What made a better antibody Fv against an archaeal PRC-barrel protein

The target was a PRC-barrel domain-containing protein from Candidatus Bathyarchaeota: MKVGKLNGMSVITSDAYTLGEVDGAHTDINTWNITHLDIDLTKEATAELGFKKPFLGALTVCLPISAVEKVGDVITLNRTLLELKNLKECNAE

The starting Fv, numbered sequentially along each chain: VH: QVQLQQSGTELKKPGASVKISCKATGYTITYEDMEWIKQRPGHGLEWIGEIFALNGQTNYNENFKGKATFTANTSSNTVYMQLSSLTSEDSAVYYCAREDLIPYFDYWGQGTLVTVSA VL: DIVMTQSQKFMSTSVGDRVSVTCKASQNVKNFLAWYQEKPGQSPKTLIYSATNRYSGVPDRFTGSASGTDFTLTITNVQSEDLAEYFCQQSYSLPRTFGGGTKLEIK

Predicted starting complex, target first:
């Protein structure tokens, strides 16, 4: 699969909630493995996970690739929405 | 096998600082949050804070802001906690622990004893 | 901050018995509750996550349960190696907070 095809793909939890859409990925350049997907959260997921709504745009979180169950027309996760409560923002320093 | 190996016992005088290391093997520290916990007899366990080594994001318990500072060295797969301006109240065992995404702490370090005495 | 209360600080039991360690949250933490075991001279180890799920390798005699804000760790067929301090911990919100611990003595 082309890496660029991941962008814009919907991400669905194991309990069928839409988490958000892929906005990029983090790669370990030494192994060339993708380690995380950058996910623009839906407004619903932002609220349910306890994040503050950003002033502009969507909140972007780093989803570990270990949470991915399957990549098809959408990305399905092996975690429920509540089991993702510990997701972190990608651009925090 | 995931393992968290902490640095050894520290004996310090009041006013000094100490830097405790937590080296991970069996996984890469950029994948999961690393937590720090303080244990004193009679005071139970107290969460100090966490670091997400992928982007350097930290969250500190308010009680430890200005006391604890977290850093990470991804090349050595090691997280550090520095405690500044040590007092007798800082004498404790300090643990690092990995926090799963769910969340909960799934692996713990062996602990580092810090003793602060004049 | 969410206060986690383990009202019994010390418990004594015998091999083969059933014992329950309790933990109460000061507010709703949903199922974001873990139990840890700290044996003498050892670091804590994970027993239960998400209130009821056994961590990998934990014997079936350890069971977590929840009712509202009341959480219970039940140990059946207690063994001598269960001599430890048991801590609950909420992960619903920051800061993460722990119960005060319950020391289990085996006669």
């Amino acid at each position: 699969m082309k890496v660029g095809k991941l962008n814009g793909m919907s991400v669905i939890t194991s309990d069928a909630y839409t988490l958000g859409e892929v906005d990029g990925a983090h790669t370990d350049i030494n192994t060339w493995n993708i380690t995380h997907l950058d996910i623009d959260l839906t407004k619903e997921a932002t609220a349910e996970l306890g994040f503050k709504k950003p002033f502009l745009g969507a909140l972007t979180v780093c989803l570990p690739i270990s949470a991915v169950e399957k990549v098809g027309d959408v990305i399905t996760l092996n975690r429920t929405l509540l089991e993702l409560k510990n997701l972190k923002e990608c651009n925090a320093e | 096998q995931v393992q968290l190996q902490q640095s050894g016992t520290e004996l310090k005088k009041p006013g000094a600082s100490v830097k405790i290391s937590c080296k991970a093997t069996g996984y890469t520290i950029t994948y999961e949050d690393m937590e720090w916990i303080k244990q004193r007899p009679g005071h139970g366990l107290e969460w100090i804070g966490e670091i997400f080594a992928l982007n350097g994001q930290t969250n500190y318990n308010e009680n430890f802001k200005g006391k604890a500072t977290f850093t990470a060295n991804t090349s050595s797969n090691t997280v550090y906690m520095q405690l500044s301006s040590l007092t007798s109240e800082d004498s404790a065992v300090y643990y690092c622990a990995r926090e799963d995404l769910i969340p909960y702490f799934d692996y713990w370090g062996q602990g580092t004893l810090v003793t602060v005495s004049a | 901050d969410i206060v986690m209360t383990q009202s019994q600080k010390f418990m004594s039991t015998s091999v083969g018995d059933r014992v329950s360690v309790t933990c109460k949250a000061s507010q709703n933490v949903k199922n974001f509750l873990a139990w840890y075991q700290e044996k003498p001279g050892q670091s804590p180890k994970t027993l239960i996550y998400s209130a009821t799920n056994r961590y990998s390798g934990v014997p079936d005699r350890f069971t977590g349960s929840a009712s509202g804000t009341d959480f219970t760790l039940t140990i059946t067929n207690v063994q001598s190696e269960d001599l430890a301090e048991y801590f609950c911990q909420q992960s619903y919100s920051l800061p993460r907070t722990f119960g005060g611990g319950t020391k289990l003595e085996i006669k």

Every structure and outcome here came from computer prediction, and none was confirmed by experiment.

Mutant 1. All told, VH Q57N + VL Y92W was predicted to bind more strongly than the starting design. In CDR-H2, Q57 had only grazed target K88 and E89, whereas the shorter asparagine settled against A92 in the same loop. In CDR-L3, tryptophan kept the tyrosine's packing and backbone hydrogen bond with target K85, while offering a broader ring to the lysine's carbon chain. Either change could have helped, and both were carried forward.

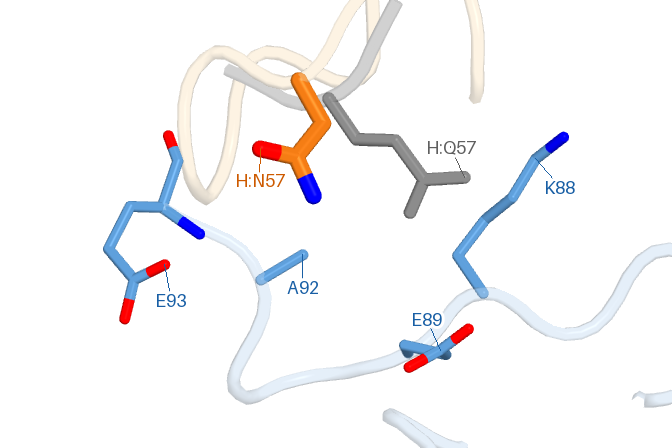
VH Q57N near target K88, E89, A92 and E93, with the old side chain gray, the new one orange and target residues blue. Dashes in these pictures mark polar contacts in a single prediction; the text counts only contacts that most of the models share.

Mutant 2. Following VH E50D + N55H, predicted binding was greatly reduced. In CDR-H2, E50 had formed a salt bridge with target K88, and N55 a hydrogen bond to the E89 backbone. Aspartate may have been too short and histidine too bulky for those jobs, but the model could not place this mutant reliably, so that remained a guess.

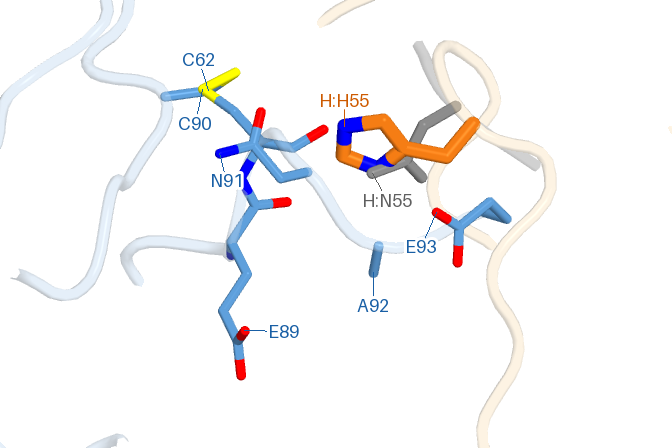
VH N55H laid onto the earlier design's pose, near target E89, C90 and A92.

Mutant 3. Given VH T30Y + I102Q, the model expected weaker binding. Tyrosine in CDR-H1 only brushed target T35 and H36, hardly more than threonine had managed. Glutamine in CDR-H3 kept the isoleucine's contact with target E83 and added a backbone-to-backbone hydrogen bond, but VL F32 lost target L82. That lost hydrophobic contact may have outweighed the new bond.

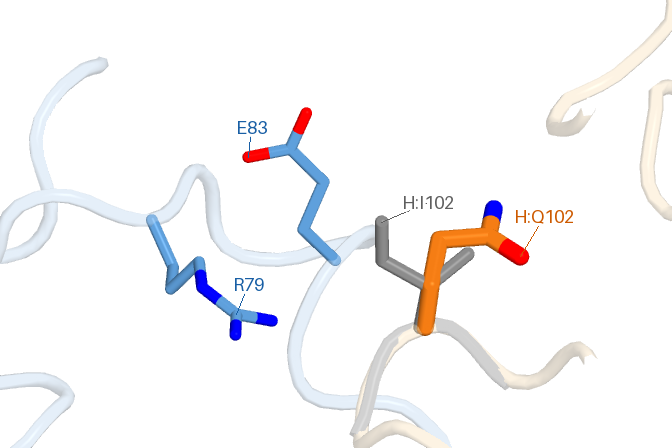
VH I102Q beside target R79 and E83.

Mutant 4. The VH D33I + F52Y variant showed reduced binding in the prediction. Isoleucine in CDR-H1 still lay against target K88 but gave up the aspartate's salt bridge to it and hydrogen bond to N86. Tyrosine in CDR-H2 bonded to the target's E89 backbone but left C62, which phenylalanine had covered. VH Y31 moved from target T35 to H26 and C62, and the VH E50 salt bridge also went, leaving K88 short of acidic partners.

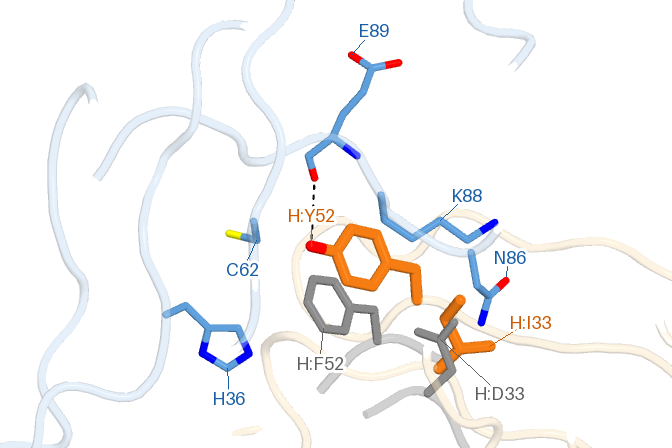
VH F52Y + D33I among target H36, C62, N86, K88 and E89.

Mutant 5. With VH Y31F + N55I, the best design so far remained the better predicted binder. Y31 had rested on target T35, and N55 had bonded to the E89 backbone. Isoleucine's side chain cannot make that bond, a plausible cost, though the modelled complex was too uncertain to show the new contacts.

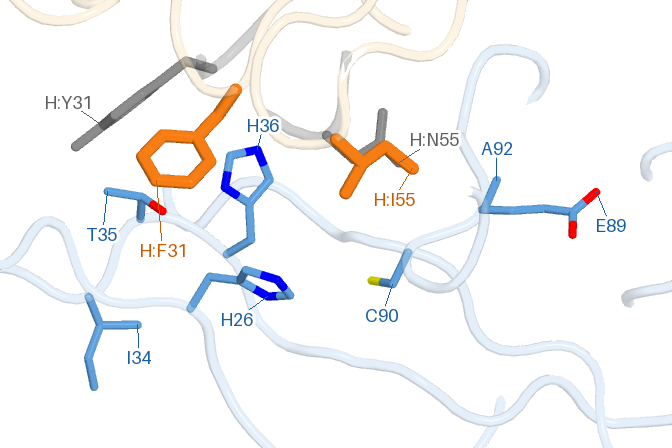
VH Y31F + N55I laid onto the earlier design's pose, near target T35, H36 and E89.

Mutant 6. Overall, VH T30I + P103G was computed to bind more strongly, and both changes were kept. Threonine had scarcely reached target H36, while isoleucine fitted against D28 and T35. Glycine gave up most of the proline's contact with target N86, perhaps letting CDR-H3 relax. VH D33, E99 and D100 lost hydrogen bonds to N86, but the VH I102 backbone gained one, VH E99 paired with target K88, and VH F52 reached target H36.

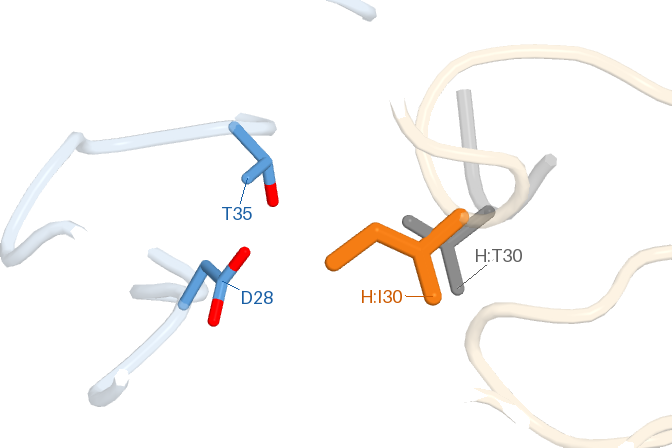
VH T30I beside target D28 and T35.

Mutant 7. After VH I30N + Y31I + D100N, modelled binding was reduced. N30 lost the isoleucine's hold on target D28 and T35, while I31 preserved the tyrosine's contacts with T35 and H36. In CDR-H3, N100 made a backbone hydrogen bond to target N86, where aspartate had merely skimmed R79. Lost packing at position 30 was a likely cost, along with the departure of VH F52 from target H36 and VH E99 from K88.

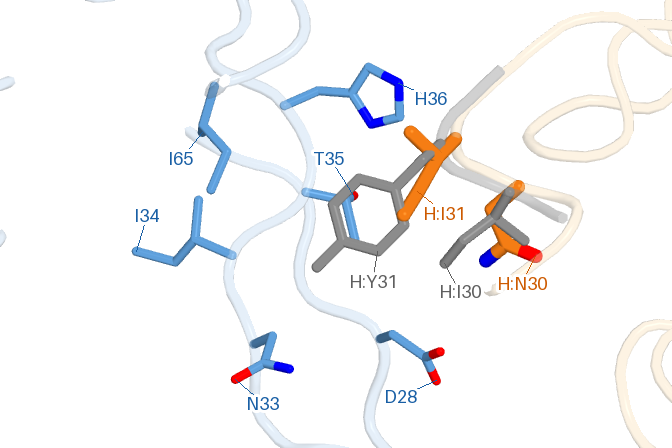
VH Y31I + I30N near target D28, T35 and H36.

Mutant 8. For VH I30F + F52Y, the model expected far weaker binding. The pose shifted, F30 found no stable partner in place of target D28 and T35, and Y52 kept K88 but lost H36 and C62. VH L54 also came away from target H26 and H36. Both F52Y mutants had now lost C62, suggesting that the added hydroxyl fitted poorly against this strand surface.

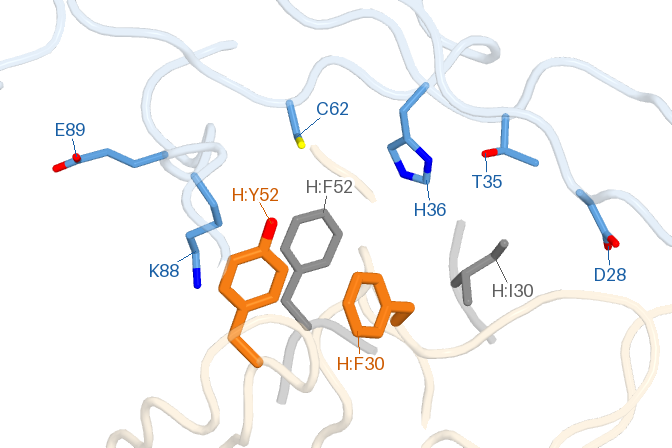
VH F52Y + I30F near target D28, T35, H36, C62 and K88.

Mutant 9. The VH N55E + L101F variant showed weaker predicted binding. Glutamate touched target C90 but lost the bond to the E89 backbone, which could not be restored by a carboxylate if it required a donor. In CDR-H3, phenylalanine kept the leucine's contacts with target P64, L84 and L87 and added A67 and R79, but dropped a backbone bond to N86. VH I30 and F52 lost contacts too, so the larger ring may have filled its pocket at their expense.

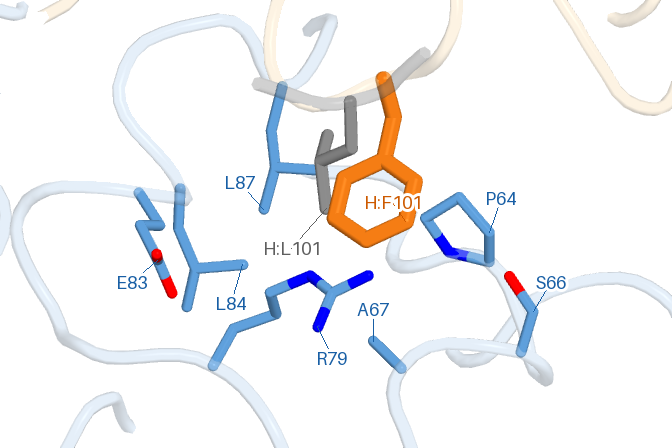
VH L101F among target P64, A67, R79, L84 and L87.

Mutant 10. VH G103A + VL F32L was predicted to fall short of the best design so far. Alanine regained contact with target N86, and hydrogen bonds from VH D33 and E99 returned, but several gains of mutant 6 were undone, including the salt bridge from VH E99 to target K88. In CDR-L1, leucine held target K85 but missed L82, which the longer phenylalanine had reached.

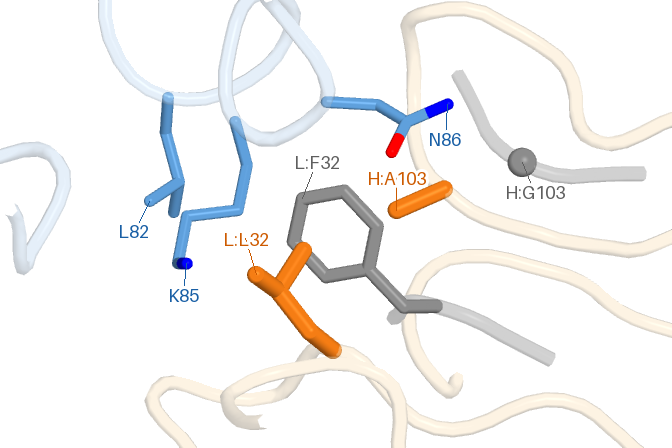
VL F32L + VH G103A beside target L82, K85 and N86.

Mutant 11. On balance, VH Y31Q + F52R was expected to bind more weakly. Glutamine stayed on target T35 but lost the backbone bond to H36. Arginine bonded to the target's C62 backbone, yet lost the ring's packing against H36 and C62 and put a positive charge beside K88, probably a poor trade. The links from VH N55 to target E89, VH E99 to K88 and VL R96 to N86 also disappeared.

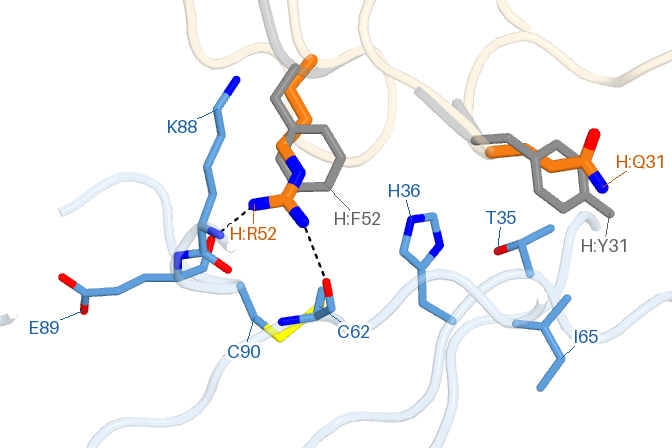
VH F52R + Y31Q near target T35, H36, C62 and K88.

Mutant 12. Following VH N57D + D100L + VL F32G, computed binding dropped sharply. D57 sat as loosely by target E89 and N91 as asparagine had, but brought a negative charge to an acidic stretch. L100 gained a backbone bond to target N86, while G32 lost L82 and nearly all contact with K85. Removing the ring and adding charge repulsion were both plausible causes.

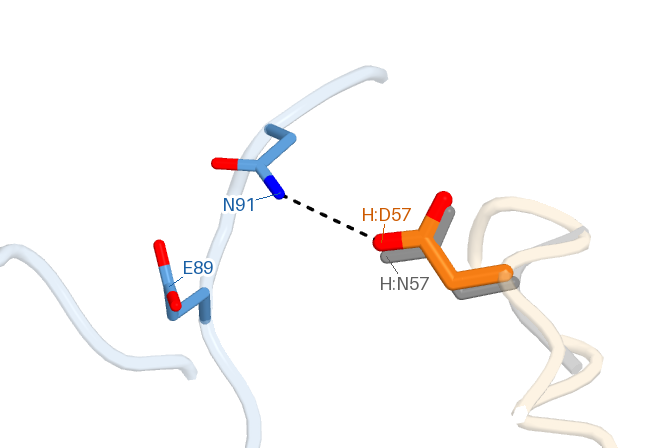
VH N57D beside target E89 and N91.

Mutant 13. Given VH Y31E + I102L, the model expected improved binding, and both changes stayed. Glutamate kept the tyrosine's contact with target T35 and backbone bond to H36, so no ring was needed there. Leucine remained on target E83, though the backbone bond to N86 went. The gain may have arisen elsewhere: VH T28 met target D28, VH N55 met A92, and VL R96 no longer sat close to the similarly charged target K88.

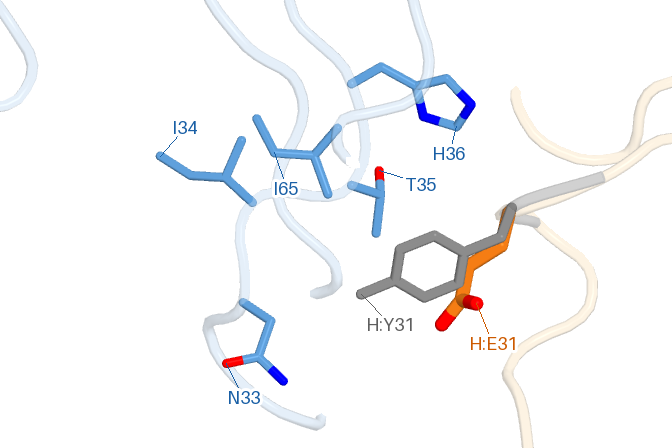
VH Y31E near target I34, T35 and H36.

Mutant 14. The VH I30Y + VL F32M variant showed reduced binding in the model. Tyrosine kept target T35 but exchanged D28 for H26. Methionine only skimmed target L82, K85 and N86, suggesting that a flexible chain was a poor substitute for the flat ring that had covered L82 and K85.

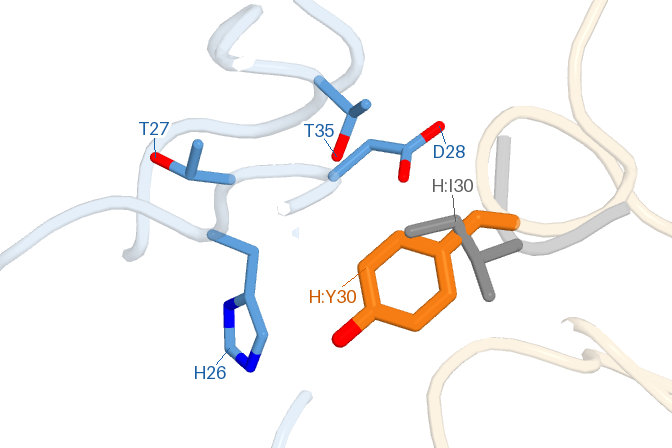
VH I30Y near target H26, D28 and T35.

Mutant 15. With VH E32H + D33I + L101I, the best design so far was outperformed in predicted binding, and all three changes were adopted. Neither residue at position 32 touched the target consistently, and I101 held target P64 and L87 as leucine had. I33 kept the packing against target K88 without the salt bridge, VH E31 lost its backbone bond to H36, and VL R96 drew near K88 again. These contacts did not explain the gain. D33I had also been in mutant 4, but this time VH E50 kept its salt bridge and VH F52 stayed on target C62.

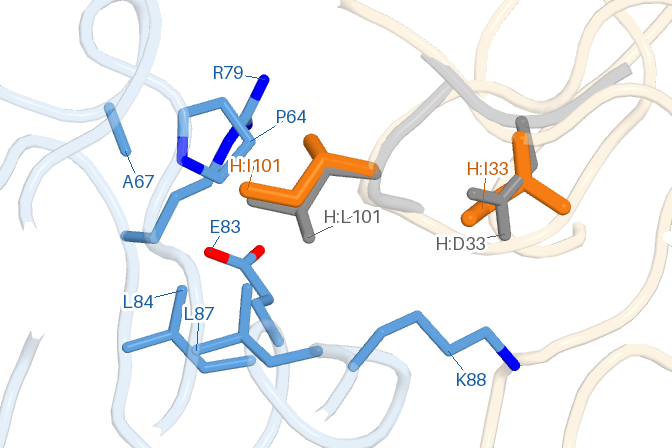
VH L101I + D33I near target P64, L87 and K88.

Mutant 16. All told, VH L54I + VL S91I was predicted to bind far more weakly. In CDR-H2, isoleucine touched the same target residues as leucine: H26, H36 and C62. In CDR-L3, I91 lost the serine's backbone hydrogen bond to target N86. The branched side chain may have pushed that backbone away, though neither change was tested alone.

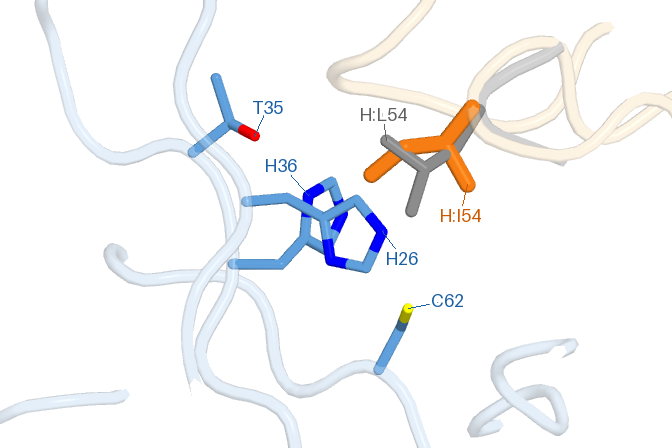
VH L54I among target H26, H36 and C62.

The best design overall was mutant 15, predicted to bind far better than the start, with a confidently modelled interface. It carried VH T30I + Y31E + E32H + D33I + Q57N + L101I + I102L + P103G and VL Y92W.

Its sequence was: VH: QVQLQQSGTELKKPGASVKISCKATGYTIIEHIMEWIKQRPGHGLEWIGEIFALNGNTNYNENFKGKATFTANTSSNTVYMQLSSLTSEDSAVYYCAREDILGYFDYWGQGTLVTVSA VL: DIVMTQSQKFMSTSVGDRVSVTCKASQNVKNFLAWYQEKPGQSPKTLIYSATNRYSGVPDRFTGSASGTDFTLTITNVQSEDLAEYFCQQSWSLPRTFGGGTKLEIK

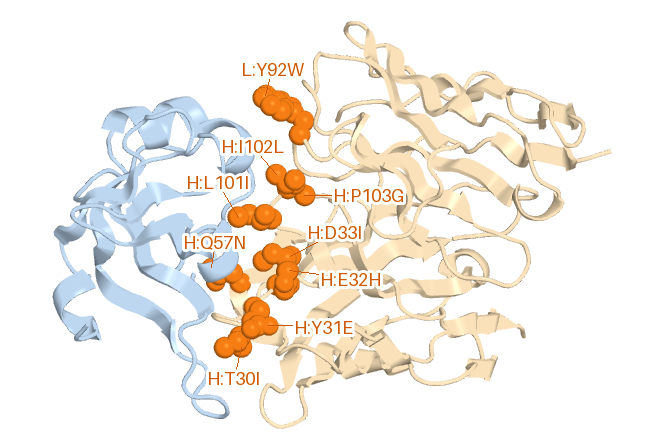
The final complex, with the target pale blue, the binder pale orange and side chains that differ from the start as orange spheres.

Against this target, the predictions favored close-fitting hydrophobic side chains over the strands: isoleucine at VH 30 for target D28 and T35, phenylalanine at VH 52 and leucine at VH 54 for H36 and C62, and leucine or isoleucine at VH 101 for P64 and L87. At the target's helix and the loop after it, they favored leucine at VH 102 by E83 and aromatic rings at VL 32 and 92 over L82 and K85.

Along the rest of that loop, they favored polar partners: VL S91 and R96 for target N86, VH E50 for K88, and asparagines at VH 55 and 57 for the backbone from E89 to E93.

Changes came in groups, so the things to avoid were inferences: aromatics at VH 30 or 101, tyrosine or arginine at VH 52, replacing VH N55 or VL F32, an acid at VH 57, a bulky branch at VL 91, and shortening VH E50. An extra hydrogen bond often failed to improve predicted binding when packing was lost along with it.